# Minibinder variants against a bacterial carbon storage regulator

The target was a bacterial carbon storage regulator.

Target sequence: MQNTDKIKVVTESGQSLEVLVTSISAEAIWVLIGEGPHSSKCKLEPTRNGLAYAGSIMGREIIYQRSVKNVREELAQKGQGGASHRWKR

Starting minibinder: MSEIEERMLAEFRKYFPGFSRRVFRELIRFLRREARRLSEKELKKRFLDEYFKYKPFSTEKAASEHFKVMLMLYRKYLSN

Modelled complex:
């Protein structure tokens, strides 16, 4: 996974953190939280309103504020042109 | 919140650390109004609608998990 595959998520308290994206589809975004051997994998799923992806780690909600529509549009463009996702650029 | 509701929040936060005190208070107020008047199925539906007013960027899975634990605590401490 390249270092440029990081996204910002926010916690319920409003704190922002960078997490590493390990895979992405319209239905799920998998992220890695923390560094080294004790990092945790977390699944982010579409929120009810479709405007974000959300998951939890140790009972704490984290939110990636990007709509399902925008993710689908980006994936469709990437599927035509290449394997690398450029949502980080 | 009452002393009992503070204890309920402390127990709730063992499952969901950092859950908002204000949102918890509002959802417990909702349960106090509706839990004895509705079937659990109808209560869950109405709870989720109320829940998403306070947490619009949540999932139905998370809302359902919060409902289950919050209803359990309501029944343990406030329902008799």
């Amino acid at each position: 996974m390249q270092n440029t595959d990081k996204i910002k998520v926010v916690t319920e308290s409003g704190q922002s953190l960078e997490v590493l994206v390990t895979s992405i589809s319209a239905e799920a975004i998998w992220v890695l939280i923390g560094e080294g051997p004790h990092s945790s994998k977390c699944k982010l799923e579409p929120t009810r309103n479709g405007l974000a992806y959300a998951g939890s780690i140790m009972g704490r909600e984290i939110i990636y504020q990007r709509s399902v529509k925008n993710v689908r549009e980006e994936l469709a463009q990437k599927g035509q042109g290449g394997a690398s996702h450029r949502w980080k650029r | 919140m009452s002393e009992i509701e503070e204890r309920m929040l402390a127990e709730f936060r063992k499952y969901f650390p950092g859950f908002s005190r204000r949102v918890f208070r509002e959802l417990i107020r909702f349960l106090r109004r509706e839990a004895r008047r509705l079937s659990e199925k109808e209560l869950k539906k109405r709870f989720l609608d109320e829940y998403f007013k306070y947490k619009p960027f949540s999932t139905e899975k998370a809302a359902s998990e919060h409902f289950k634990v919050m209803l359990m605590l309501y029944r343990k401490y406030l329902s008799n």

All structures here were computer models, and their effects on binding were predicted rather than measured.

1. Isoleucine in place of the binder's Leu48, with aspartate in place of Glu60, was predicted to be neutral. Position 48, in helix 3, grazed target Arg48 either way. Aspartate kept Glu60's salt bridge to that arginine but not its packing, and binder Phe57 lost contact with target Ile63. Retaining the charge may have sufficed. The starting design remained the template, the best design so far.

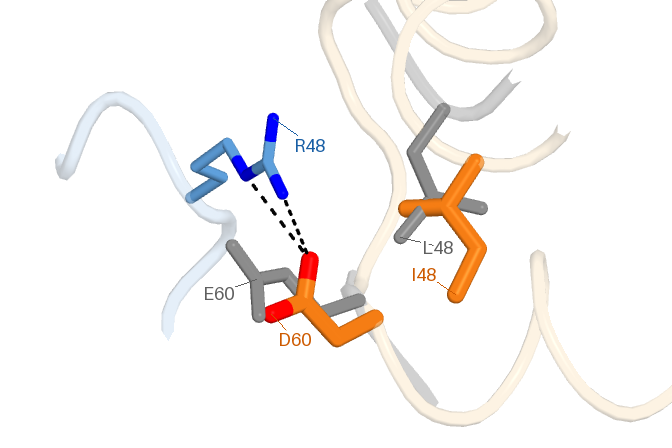
Asp60 and Ile48 near target Arg48, with old side chains gray, new ones orange and target residues blue. Each close-up shows one of several predicted models, with close polar atoms joined by dashes; the text goes by what most predictions agree on, which may be fewer bonds.

2. Arginine in place of Phe52 and glutamine in place of Glu60 were predicted to diminish binding sharply. Both original residues, in helices 3 and 4, had packed against target Arg48. The variant could not be placed reliably, perhaps because it brought a positive charge toward that arginine while removing a negative one.

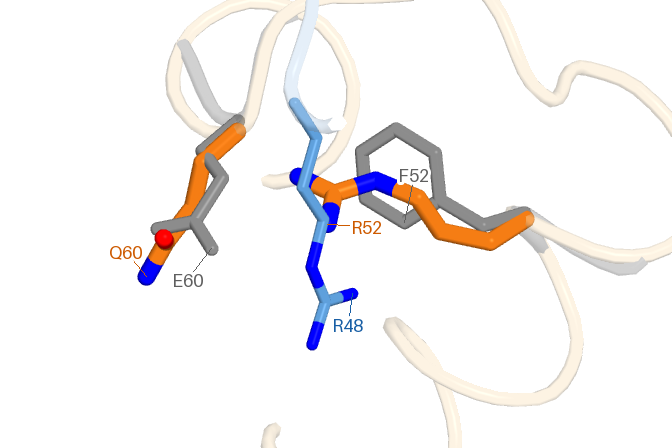
Gln60 and Arg52 near target Arg48, overlaid on the template's pose.

3. With glutamate in place of Ser58 and threonine in place of Glu60, the design was expected to be a much weaker binder. Ser58, in a loop, had hydrogen-bonded backbone to backbone with target Arg48, and also to target Glu61. No dependable pose emerged. Glutamate might repel Glu61, and threonine could not replace the salt bridge.

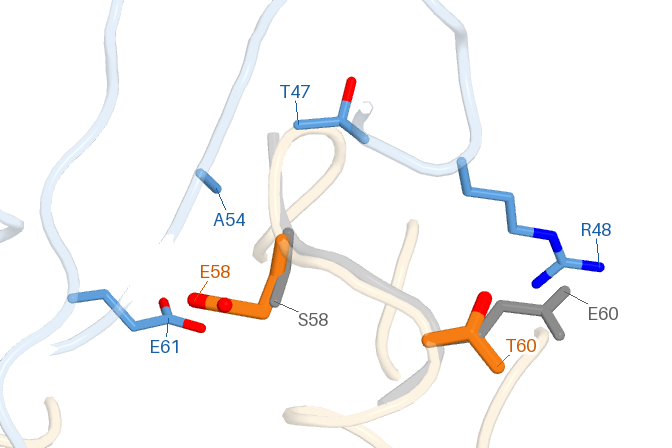
Glu58 and Thr60 with target Thr47, Arg48, Ala54 and Glu61, overlaid on the template's pose.

4. Asparagine in place of Phe57, plus lysine in place of Ala62, was strongly disfavored by the calculation. The loop residue Phe57 had rested on target Leu51, Ala52 and Ile63, whereas Ala62 only brushed target Glu61. The new pose was uncertain, but a small polar amide would probably cover that hydrophobic patch poorly.

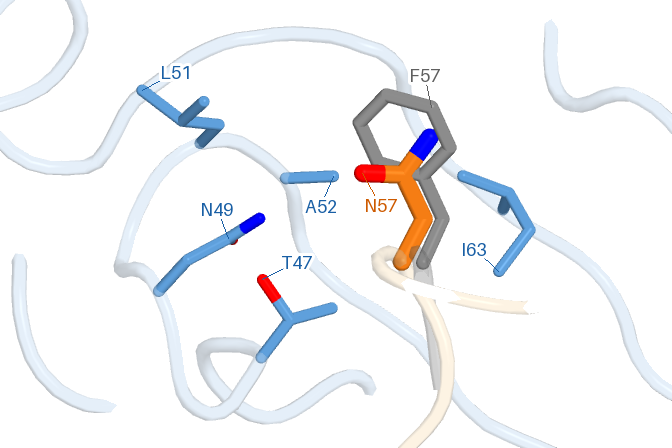
Asn57 with target Thr47, Asn49, Leu51, Ala52 and Ile63.

5. Glycine in place of Ser20 and arginine in place of Glu60 underperformed badly in silico. Ser20, in a loop, had scarcely reached target Glu12. Reversing the charge facing target Arg48 seemed the likelier cause, although no trustworthy pose was available to confirm it.

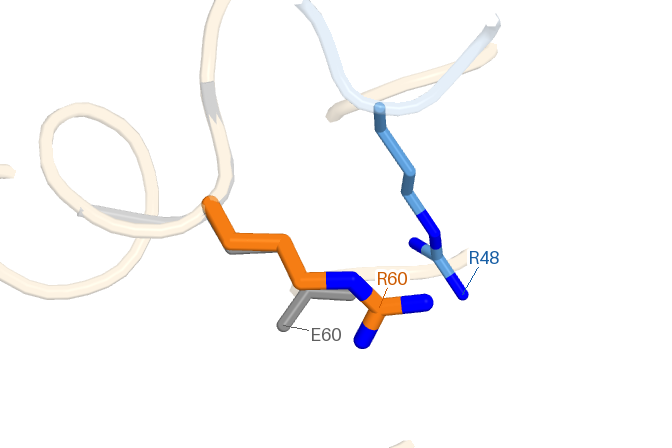
Arg60 near target Arg48, overlaid on the template's pose.

6. Histidine in place of Tyr51, again with arginine in place of Glu60, was predicted to be highly deleterious. Tyr51, in helix 3, had lightly touched target Glu61. The complex was unresolved, and the repeated result was consistent with repulsion from target Arg48 without isolating it.

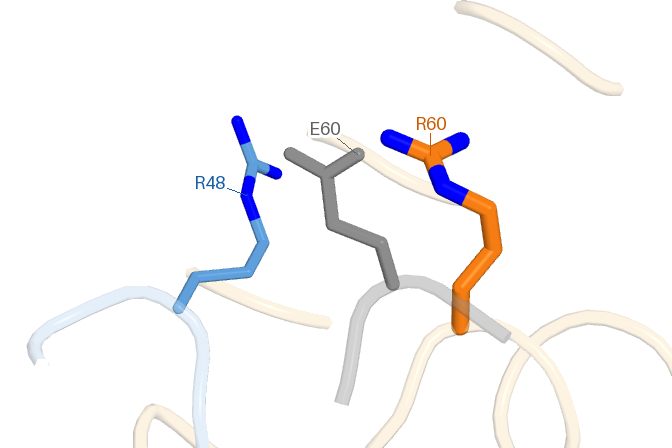
Arg60 beside target Arg48.

7. Methionine in place of Tyr51 and leucine in place of Glu60 gave what was expected to be a far weaker binder. Its placement was unreliable. Leucine could in principle pack against target Arg48 but could not pair with its charge; losing the tyrosine near target Glu61 may also have mattered.

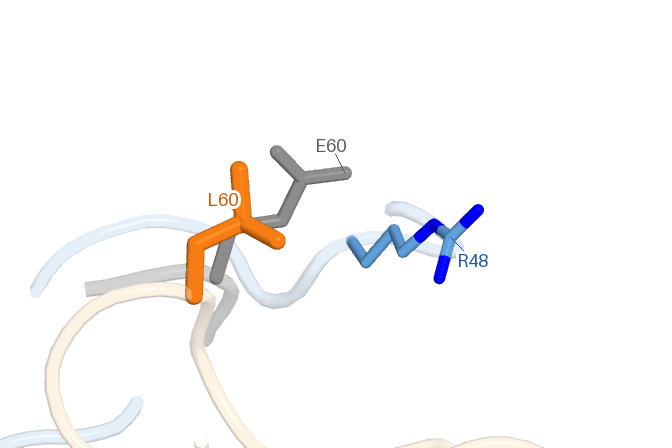
Leu60 beside target Arg48.

8. The calculation disfavored tyrosine in place of Phe19 combined with arginine in place of Ala62. The original residues had only skimmed target Glu12 and Glu61, respectively. Although both replacements could interact with acids, no convincing pose formed, and the old contacts did not explain the decline.

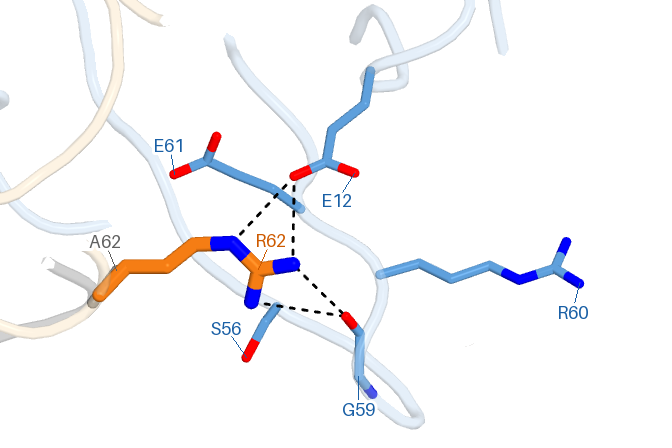
Arg62 with target Glu12, Ser56, Gly59, Arg60 and Glu61.

9. Serine in place of Phe16 and glutamine in place of Tyr51 were predicted to diminish binding. These aromatic residues had made marginal contact with target Gly59 and Glu61, respectively, and the variant's pose was doubtful. The rings may have supported the binder's own structure.

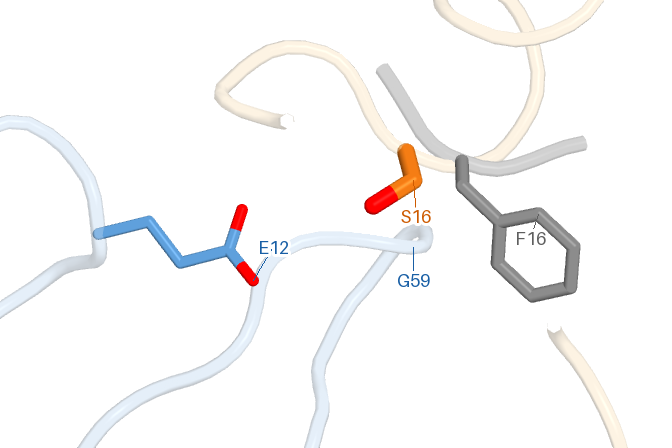
Ser16 with target Glu12 and Gly59.

10. Phenylalanine in place of Tyr15, with alanine in place of Lys55, was predicted to be strongly deleterious. Tyr15, in helix 1, had just reached target Gly59, while the loop residue Lys55 formed salt bridges with target Glu12 and Glu61. No reliable pose was found, plausibly because alanine left those acids without their partner.

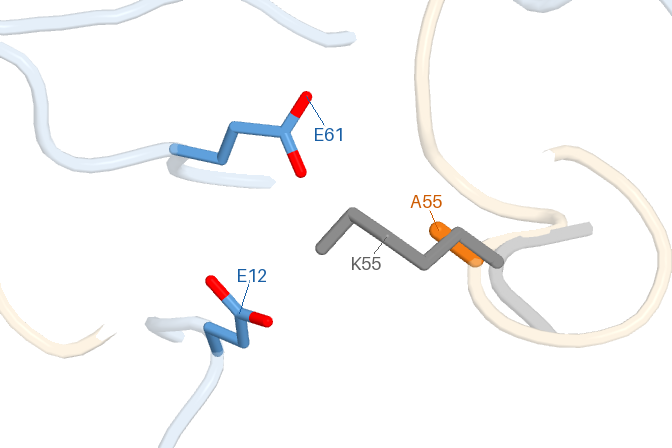
Ala55 with target Glu12 and Glu61, overlaid on the template's pose.

11. Tryptophan in place of Phe52 and isoleucine in place of Thr59 greatly underperformed in silico. Phe52 had leaned on target Arg48, and the loop residue Thr59 lay loosely against target Glu45 through Arg48 and Ala54. The pose was uncertain; either larger side chain might have crowded the interface.

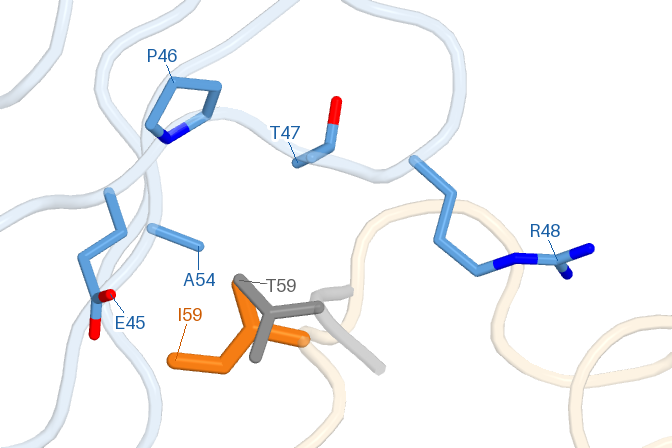
Ile59 with target Glu45, Pro46, Thr47, Arg48 and Ala54.

12. Phenylalanine in place of Leu48 and arginine in place of Lys61 were predicted to boost binding substantially. Position 48 still only grazed target Arg48. In helix 4, where Lys61 had no consistent partner, Arg61 formed a salt bridge with target Glu45, despite lying near the positive target Lys43. Arginine's reach and broad charged tip may explain this. The gain came even though binder Glu60 lost its salt bridge to Arg48 and Phe57 left target Ile63, so neither contact was indispensable. This variant became the template.

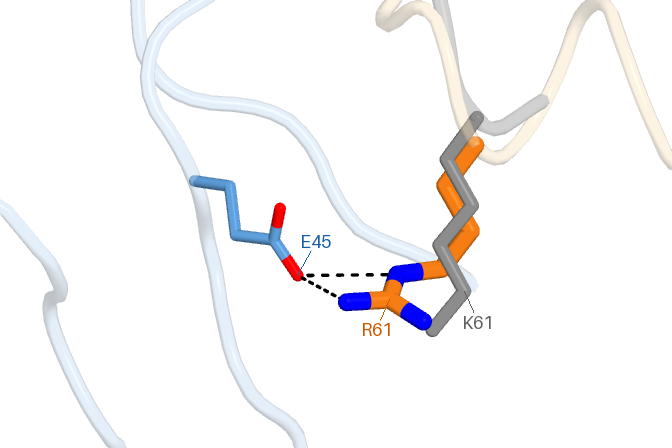
Arg61 beside target Glu45.

13. Lysine in place of Phe19, together with glutamine in place of Phe48, was predicted to be neutral. Lys19 turned a faint loop contact with target Glu12 into a salt bridge, but binder Lys55 lost its bridge to target Glu61, possibly offsetting it. Gln48 stayed marginal to target Arg48, hinting that the previous gain owed little to the phenylalanine. Neither mutation was kept.

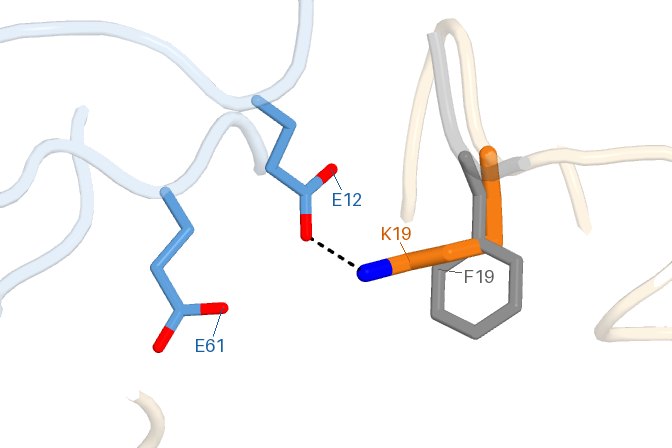
Lys19 with target Glu12 and Glu61.

14. Leucine in place of Ala62 and lysine in place of His66 were strongly favored by the calculation. Both helix 4 positions had previously only brushed target Glu61. Leu62 now packed on target Ala54, Gly55 and Glu61, apparently filling space over the small strand residues, and Lys66 formed a salt bridge with Glu61. Binder Lys55 gave up its bridge to that glutamate, Tyr51 gained a hydrogen bond to it, and Phe57 regained target Ile63. Both mutations entered the template, their separate contributions unknown.

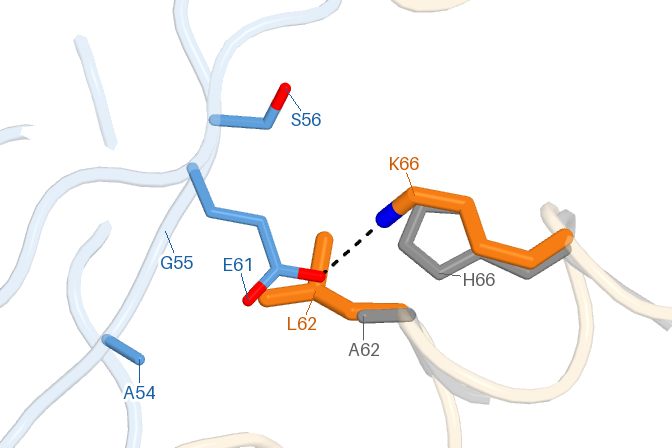
Leu62 and Lys66 with target Ala54, Gly55, Ser56 and Glu61.

15. Isoleucine in place of Arg61, with phenylalanine in place of Leu62, was expected to make a much weaker binder. The model could not settle on a pose. Isoleucine removed the charge paired with target Glu45, and a rigid ring may have fitted poorly over target Ala54 and Gly55.

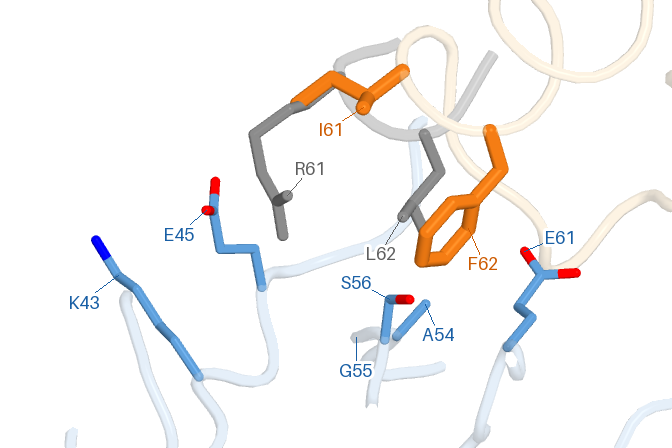
Phe62 and Ile61 with target Lys43, Glu45, Ala54, Gly55, Ser56 and Glu61.

16. Glutamine in place of Phe57 and tyrosine in place of Lys66 were predicted to diminish binding greatly. Gln57 made only glancing contacts instead of packing on target Leu51, Ala52 and Ile63. Tyr66 reduced the salt bridge with target Glu61 to a hydrogen bond, and binder Leu62 lifted off target Ala54 and Gly55. Binder Lys55 regained Glu61 and Thr59 packed on Ala54, but these apparently could not compensate.

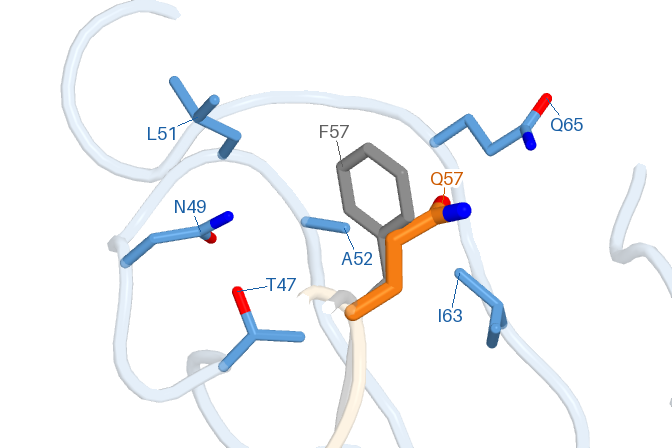
Gln57 with target Thr47, Asn49, Leu51, Ala52, Ile63 and Gln65.

17. Glycine in place of Phe16 and asparagine in place of Phe57 underperformed by a wide margin in silico. In this template Phe16 packed on target Gly59, so both mutations removed aromatic packing. No credible pose remained. As in variants 4 and 16, a polar residue seemed ill suited to the patch around target Leu51.

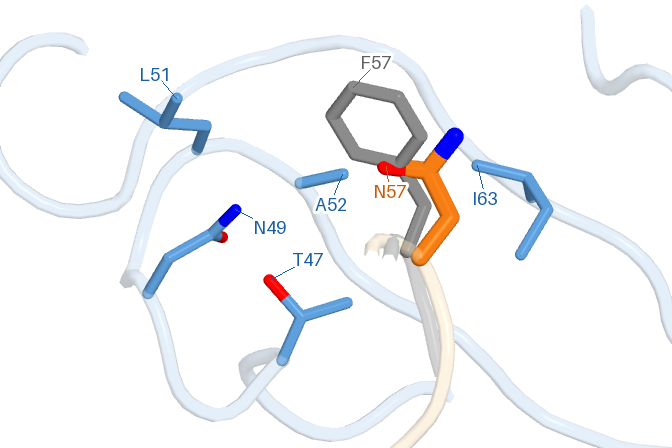
Asn57 facing target Thr47, Asn49, Leu51, Ala52 and Ile63.

18. The calculation strongly disfavored threonine in place of Pro17 alongside methionine in place of Lys66. Pro17 had packed on target Gly59, its backbone hydrogen-bonding to target Arg60. The variant's placement was uncertain. Threonine may have loosened that loop, and methionine lacked the charge to pair with target Glu61.

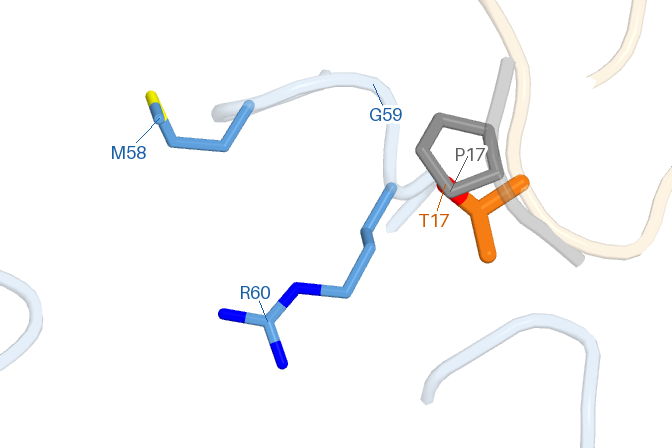
Thr17 with target Met58, Gly59 and Arg60.

19. Isoleucine in place of Phe16 and proline in place of Ser58 were predicted to be severely deleterious. No reliable complex emerged. Proline lacks both a backbone NH and a hydroxyl, so it could have disrupted the hydrogen bonds to target Arg48 and Glu61, while isoleucine may have covered target Gly59 less well than the ring.

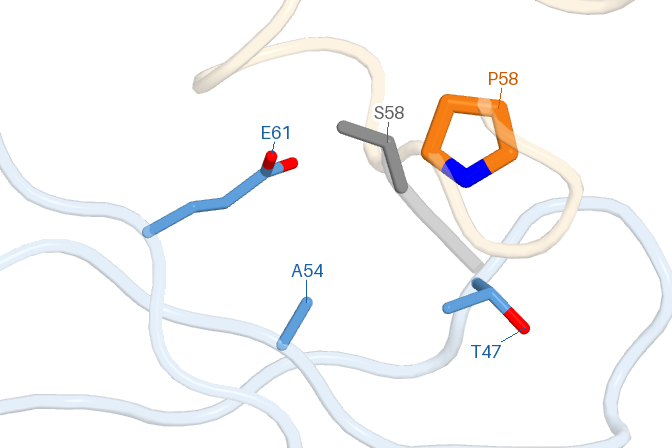
Pro58 with target Thr47, Ala54 and Glu61.

The best design was variant 14, carrying Phe48, Arg61, Leu62 and Lys66. It had a confidently modelled interface and was expected to be a much stronger binder than the starting design.

Final sequence: MSEIEERMLAEFRKYFPGFSRRVFRELIRFLRREARRLSEKELKKRFFDEYFKYKPFSTERLASEKFKVMLMLYRKYLSN

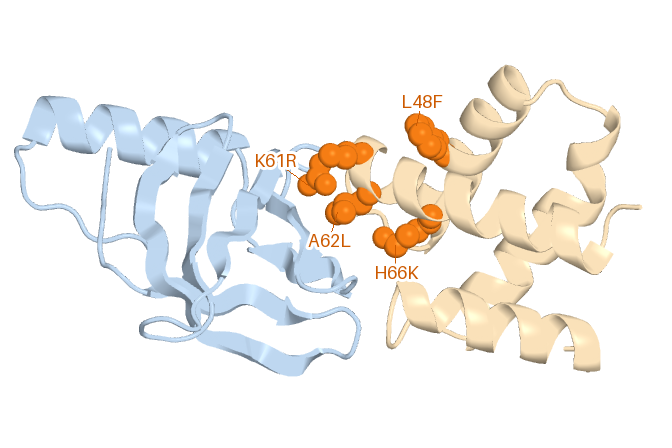
The final complex, with the target pale blue, the binder pale orange and the mutated side chains as orange spheres.

Although mutations were only tested in pairs, the predictions favored positive binder residues facing the target's acids: Arg61 at Glu45, Lys66 at Glu61 and Lys55 at Glu12. They also favored hydrophobic cover, with Phe57 on target Leu51, Ala52 and Ile63, a medium-sized Leu62 over target Ala54 and Gly55, and Phe16 and Pro17 against target Gly59. Target Arg48 was held by a salt bridge from binder Asp49, packing from Phe52 and the backbone of Ser58, while Ser58 and Tyr51 hydrogen-bonded to target Glu61. Binder position 48 tolerated varied side chains.

The predictions argued against polar residues at binder position 57, uncharged replacements at 55, 61 or 66, charged or aromatic residues at 62, and glutamate or proline at 58. They also favored keeping an acid at 60, even though its salt bridge was absent from the final model.